# Designing a minibinder against a PRC-barrel domain-containing protein

The target is a PRC-barrel domain-containing protein: MRRDRFSGRIAGVGSRSGVRVVVGHWVDSPLGSFTDVMVAEPDGTRVLLAPTQEVADFVATTYRFDRVVIGPVAGVVSGSGRRSAWEVSSAELRLSVRVGRRTLLGWALRLVPRAVATAPAWTAVTDPVARVLLRGVRTRGSAAHGRREFYGATDHHRVRSATGTWQGTDLGPLAPVSPEPGFGFGSTPERPSVTTLTSTVEVPGG

The starting minibinder is: DDIIEKFVRKMIELVKKFKNSKDREEKMEIFIEMAAAVGFDFRKYFKENGLKPTEKNVEKFFEEFLKRYKRRLRQ

Here is the predicted structure of the unmutated complex.
Amino acid sequence: MRRDRFSGRIAGVGSRSGVRVVVGHWVDSPLGSFTDVMVAEPDGTRVLLAPTQEVADFVATTYRFDRVVIGPVAGVVSGSGRRSAWEVSSAELRLSVRVGRRTLLGWALRLVPRAVATAPAWTAVTDPVARVLLRGVRTRGSAAHGRREFYGATDHHRVRSATGTWQGTDLGPLAPVSPEPGFGFGSTPERPSVTTLTSTVEVPGG
Amino acid sequence: DDIIEKFVRKMIELVKKFKNSKDREEKMEIFIEMAAAVGFDFRKYFKENGLKPTEKNVEKFFEEFLKRYKRRLRQ
């Protein structure tokens, strides 16, 4: 059994246009540093924006999409904590996210030592808690090819604002991530947020 | 009683409280108690046993915890 670890942050936002966006900003992973974006269009079409085919293939083992776009995806996160800002761009997306205050969940997560928080075994506790407290969010699950994925969250912040365009059309003001985007596993909380985490992927046979 | 046994009893009580609560804010408070308990008992266990929190040692801690947890639920 081999374990691959991805450390970074996930930002989930909705918009008045009905476009919902989930950005993965990964700073330490077997695939290097990269940004990927999952976009749900108002009609429910699910789009993956990935910088390389390798990243796209990895993300698609866990999540489902109707269209995959391979091409440069720039993700710049400046600052830290509640003053951080995200600038995300690709051929079809321009997104600016301003991070807000640490949530009560974020403060609770900081009570858990990092070694515990990022251990797959801890998700036995966090998974049922997330399902109830975050209305169906999961922290463990199965992926394609017998893989298992475990989200080890270490911090959680509100999103203060989000602006940008999708395919040239203004997103409009920040809104809840609703309806649920349909990407699958791990689903983003309805209230816009940024989660700091280490994701562990167990690969059979190693 | 050793540290893991005390931690197991505490977690069983907190899980029961979480399941029985009907209020989301109360469930969040119970989760905060769980987080605090694991942080305290984890540090105490590793300090008293002279262990570093390597991935291997953390896995052993949880394996022992789950073993004792399941045993107590069957009693």

Every structure and outcome here is predicted, and none is measured.

## Step 1: A36K

Binder Ala36, in helix 2, only grazes target Leu111. Should it become lysine, recognition of the target is predicted to improve, so A36K enters the working design.

Lys36 rests against target Leu111. Lysine carries its charge at the end of a long hydrocarbon stem, which probably reaches the leucine more easily than alanine's methyl group does.

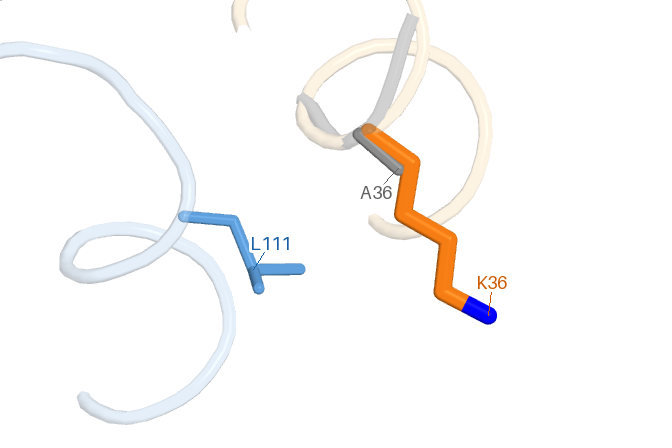
A36K beside target Leu111, with the old side chain gray, the new one orange and the target residue blue. The close-ups each come from a single predicted structure, whose polar contacts are dashed; the text goes by what most predictions agree on, which may be fewer bonds.

## Step 2: V8A, A35N and V38A

Binder Val8, in helix 1, has no lasting target contact. In helix 2, Ala35 touches target Leu111, and Val38 lies against target Val112 and Trp122. Relative to the working design, the three replacements make a far poorer predicted binder and are dropped.

No reliable bound arrangement emerges. Shortening Val38 may remove important nonpolar contact, but this step cannot separate the three effects.

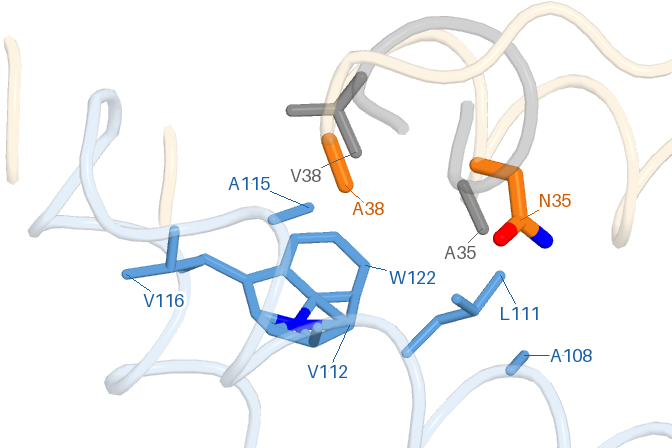
V38A and A35N near target Ala108, Leu111, Val112 and Trp122.

## Step 3: R24E

Binder Arg24, in helix 2, hydrogen-bonds to the backbone of target Leu133 and sits near target Arg135, another positive residue. The charge reversal R24E greatly weakens predicted binding, so arginine stays.

The variant cannot be placed on the target with confidence. Glutamate looks attractive beside a positive charge, but its side chain cannot donate a hydrogen bond to a backbone carbonyl. That bond may matter more than the repulsion.

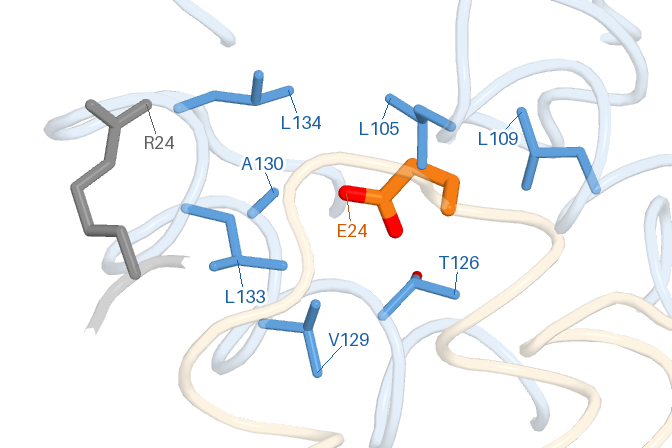
R24E overlaid on the earlier design's pose, with target residues including Val129, Leu133 and Leu134.

## Step 4: R24P

Proline now replaces the same binder arginine, the partner of target Leu133. Scoring R24P suggests much poorer binding in the model, and it is set aside.

The binding geometry is again uncertain. Proline cannot supply arginine's hydrogen bond either, and its ring may also constrain the start of helix 2.

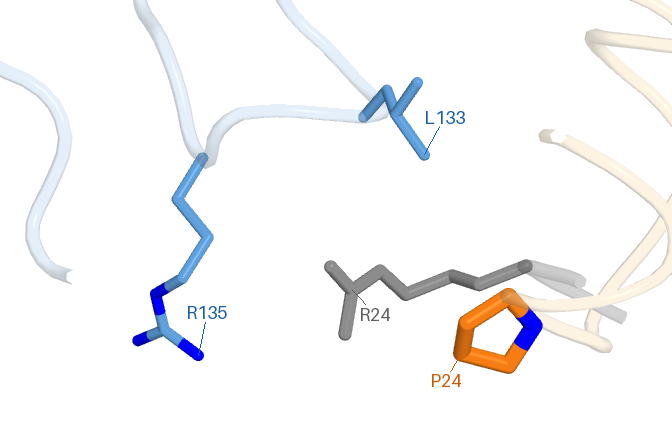
R24P with target Leu133 and Arg135.

## Step 5: V15M, A35N and V38A

Binder Val15, in helix 1, makes no consistent target contact, while Ala35 meets target Leu111 and Val38 meets target Val112 and Trp122. Should all three be replaced, recognition is expected to deteriorate sharply. The working design stands.

There is no dependable complex to inspect. The pair shared with step 2 comes under suspicion, although neither member has yet been tried alone.

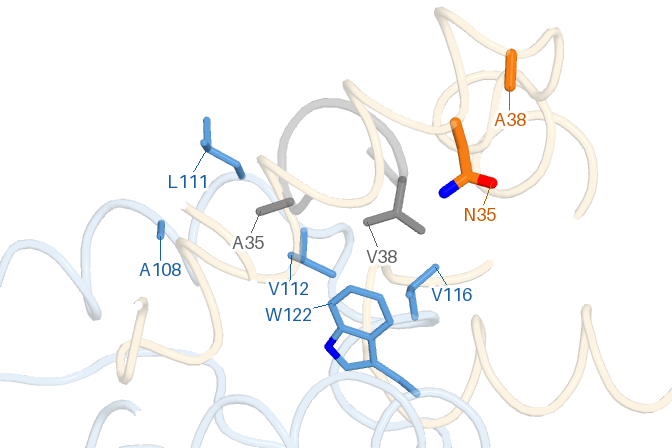
V38A and A35N overlaid on the earlier design's pose, near target Leu111, Val112 and Trp122.

## Step 6: V38L

Binder Val38, which sits against target Val112 and Trp122, becomes the larger leucine. Compared with the working design, V38L gives a much poorer predicted binder and is not kept.

No clear docking arrangement is found. Both side chains are nonpolar, so the difficulty is probably shape: leucine is longer and branches farther from the backbone.

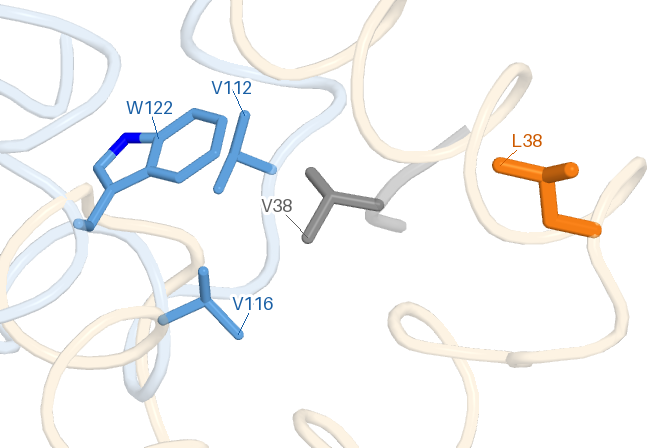
V38L overlaid on the earlier design's pose, with target Val112, Val116 and Trp122.

## Step 7: V38A

The same binder valine, facing target Val112 and Trp122, now shrinks to alanine. This truncation severely weakens predicted binding, and valine remains.

The binder's placement is unresolved. With both a larger and a smaller residue disfavored, the site seems to need a close fit. V38A alone could account for steps 2 and 5, though that does not clear the other replacements.

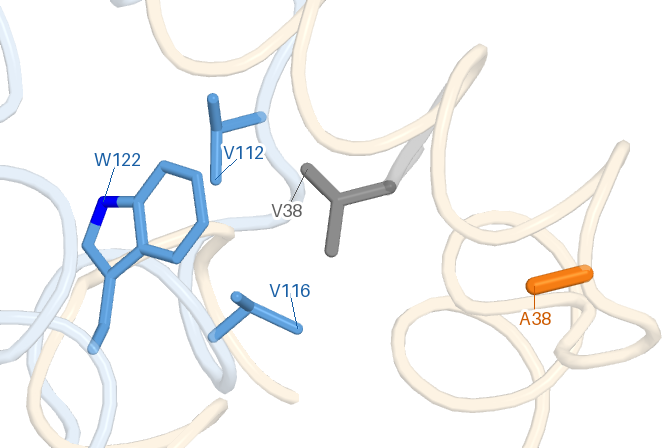
V38A overlaid on the earlier design's pose, beside target Val112, Val116 and Trp122.

## Step 8: M11N, R24P and A35N

Binder Met11, in helix 1, touches target Val125; Arg24 bonds to target Leu133; and Ala35 touches target Leu111. Evaluating the three replacements points to far poorer predicted binding, so none is carried forward.

No trustworthy pose results. R24P is already damaging alone, so this step says little about either asparagine.

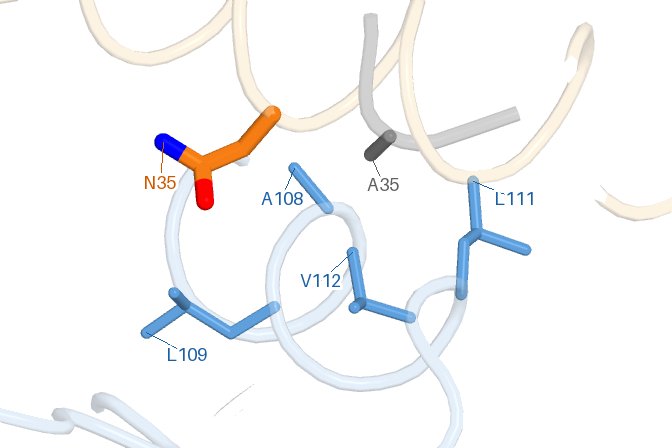
A35N with target Ala108, Leu109, Leu111 and Val112.

## Step 9: D23S, A35N and G39A

Binder Asp23 lies in a loop without steady target contact. In helix 2, Ala35 touches target Leu111, and Gly39 brushes target Leu111 and Pro113. Should these replacements be made, recognition is predicted to improve. All three join A36K in the working design.

Asn35 hydrogen-bonds to the backbone of target Ala108 and lies against target Leu111 and Val112. Ala39 meets target Pro113, while Ser23 still has no regular partner. Elsewhere, binder Val38 gains contact with target Val116, and binder Met28 loses target Leu133.

The hydrogen bond, the added packing and alanine's greater preference for helices could each help, but none is isolated. The earlier losses evidently do not rule out A35N.

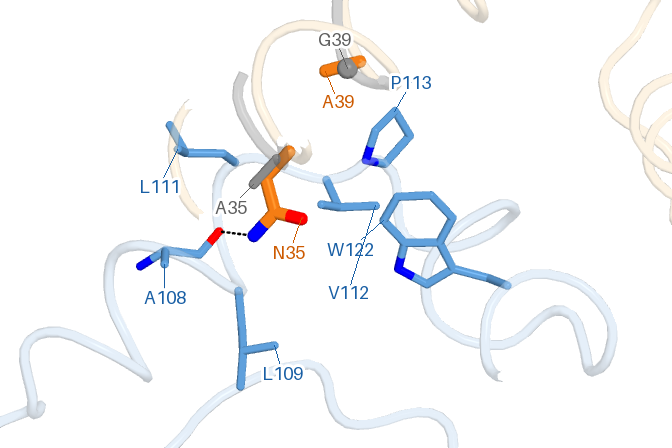
A35N and G39A near target Ala108, Leu111, Val112 and Pro113.

## Step 10: A39M, P53L and E55L

Binder Ala39 contacts target Pro113, loop residue Pro53 skims target Ala115, and Glu55, in helix 3, forms a salt bridge with target Arg5. Relative to the working design, this variant is predicted to bind far more poorly and is discarded.

Met39 contacts target Leu111, Leu53 target Pro113, and Leu55 target Arg5 and Ala119. Binder Val58 gains target Val116, but binder Val38 and Phe42 lose target Val112 and Pro113, respectively. The new nonpolar contacts probably fail to repay the lost salt bridge and the disturbed packing along helix 2.

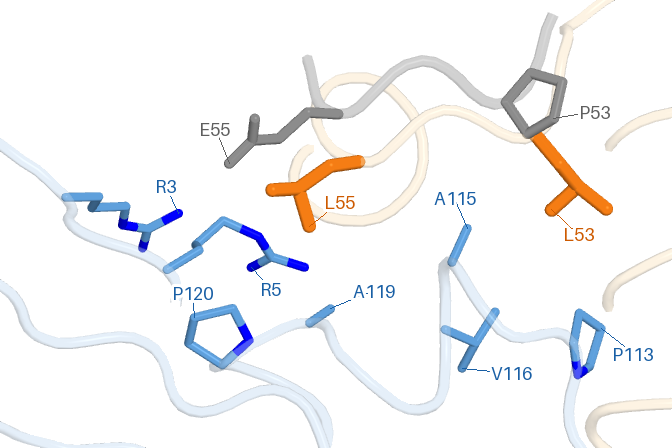
E55L and P53L with target residues including Arg5, Pro113, Ala115 and Ala119.

## Step 11: L66N

Binder Leu66, in helix 3, makes only glancing contact with target Ala121. The polar replacement L66N greatly weakens modelled binding, so leucine is retained.

Asn66 has no persistent target contact, but so small a loss hardly explains the result. Leucine may also support the binder's own fold, since it favors helices and burial more than asparagine does.

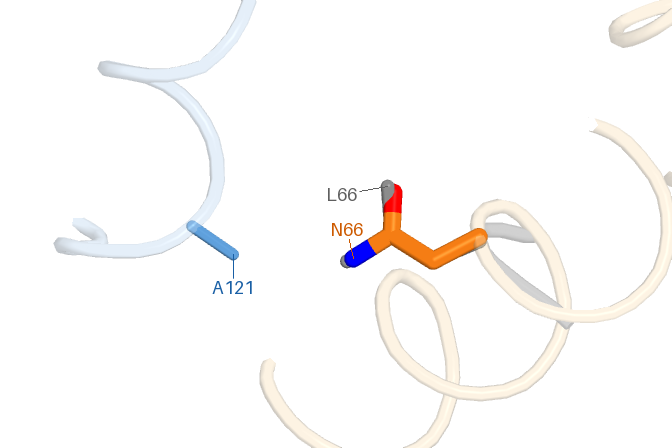
L66N beside target Ala121.

## Step 12: F31L

Binder Phe31, in helix 2, nestles among target Leu105, Ala108, Leu109 and Val129. Scoring F31L suggests much poorer predicted binding, and phenylalanine stays.

No convincing complex forms in the model. The broad ring probably bridges these helical target residues in a way that the smaller leucine cannot.

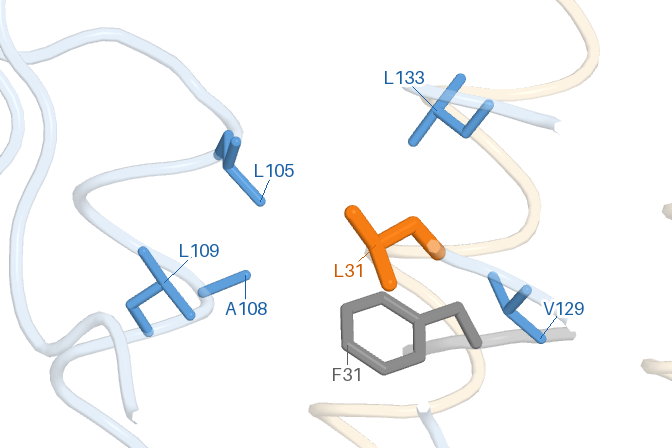
F31L among target Leu105, Ala108, Leu109, Val129 and Leu133.

## Step 13: F62W

Binder Phe62, in helix 3, touches target Val116, Ala119, Ala121 and Trp122. Should it become tryptophan, recognition is expected to deteriorate greatly, so the working design is unchanged.

Trp62 keeps the same partners. Binder Met34 and Leu66 gain packing against target Val129 and Ala121, respectively, while binder Ala39 loses target Pro113. These contacts do not readily explain the large loss, though the bulkier ring may shift how the binder sits.

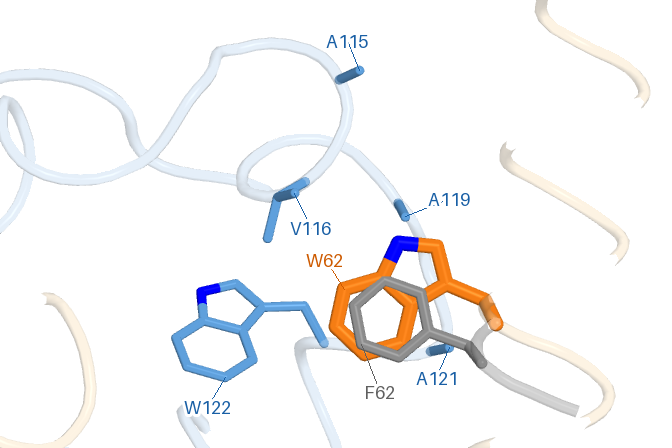
F62W near target Val116, Ala119, Ala121 and Trp122.

## Step 14: R24M, K36Y and E59R

Binder Arg24 bonds to the backbone of target Leu133, Lys36 now only brushes target Leu111, and Glu59, in helix 3, pairs with target Arg3. Against the working design, the combination makes a far poorer predicted binder and is rejected.

Its position on the target is uncertain. Methionine lacks arginine's hydrogen-bonding group, and E59R replaces an attraction with a likely repulsion. Either could hurt, and the tyrosine's share is unknown.

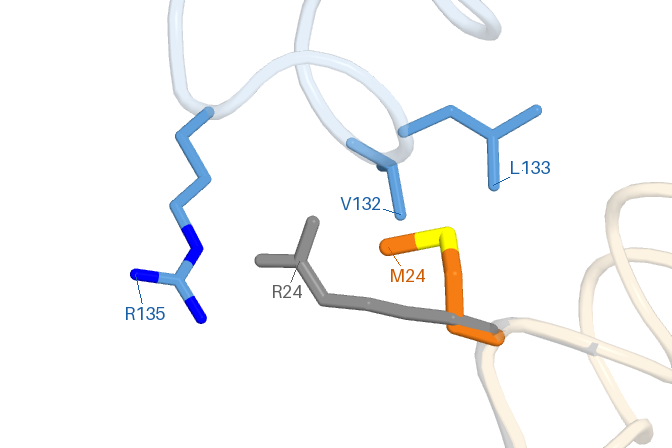
R24M overlaid on the earlier design's pose, with target Val132, Leu133 and Arg135.

## Step 15: F62L

Binder Phe62, still against target Val116, Ala119, Ala121 and Trp122, becomes leucine. This smaller side chain strengthens predicted binding, and F62L enters the working design.

Leu62 gives up target Ala119 but keeps the other partners. Binder Val58 now reaches target Val116, and binder Leu66 settles against target Ala121 and Ala124. Taken with F62W, this suggests that less bulk here lets helix 3 fit more closely.

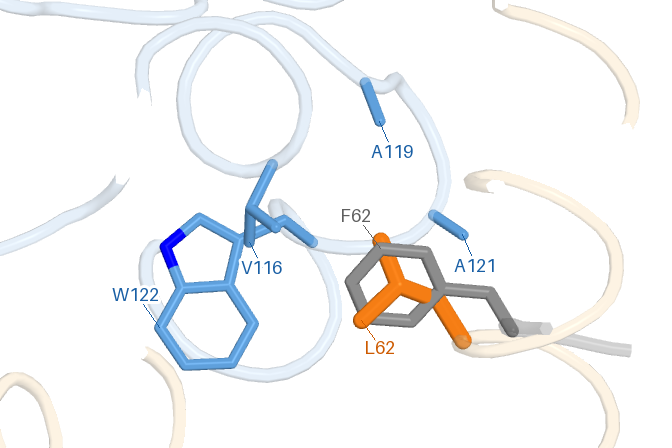
F62L with target Val116, Ala119, Ala121 and Trp122.

## What this target wants from a binder

The best design carries D23S, A35N, K36 from A36K, G39A and F62L. It is predicted to bind far better than the starting design, with a confidently modelled interface.

Its sequence is: DDIIEKFVRKMIELVKKFKNSKSREEKMEIFIEMNKAVAFDFRKYFKENGLKPTEKNVEKFLEEFLKRYKRRLRQ

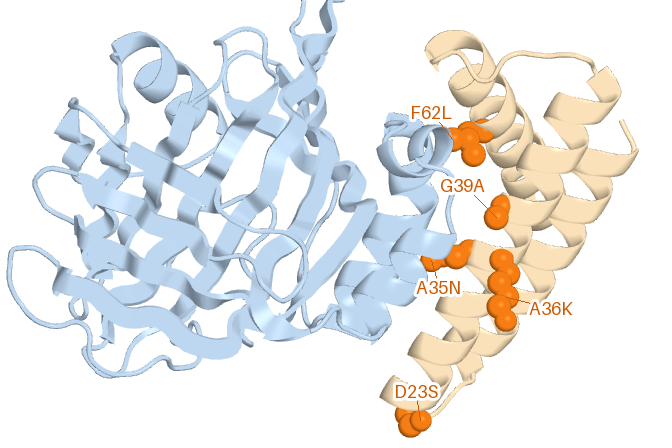
The whole final complex, with the target pale blue, the binder pale orange and side chains that differ from the start as orange spheres.

The predictions favor a mostly nonpolar face on binder helices 2 and 3, with side chains of closely matched size. That means an aromatic Phe31, a compact Val38 against target Val112, Val116 and Trp122, and leucines at 62 and 66 near target Ala121. Binder Lys36 is favored over alanine beside target Leu111. Binder Asn35 and Ala39 add a backbone hydrogen bond and a small packing surface, although their benefit is seen only together with Ser23.

Around this face, the predictions favor keeping binder Arg24 for its bond to target Leu133, despite the nearby positive charge. They also support binder Glu55 and Glu59 opposite target Arg5 and Arg3, on the weaker evidence of combined replacements. They disfavor resizing Val38, shrinking Phe31, putting tryptophan at 62 or asparagine at 66, and exchanging Arg24 for glutamate or proline.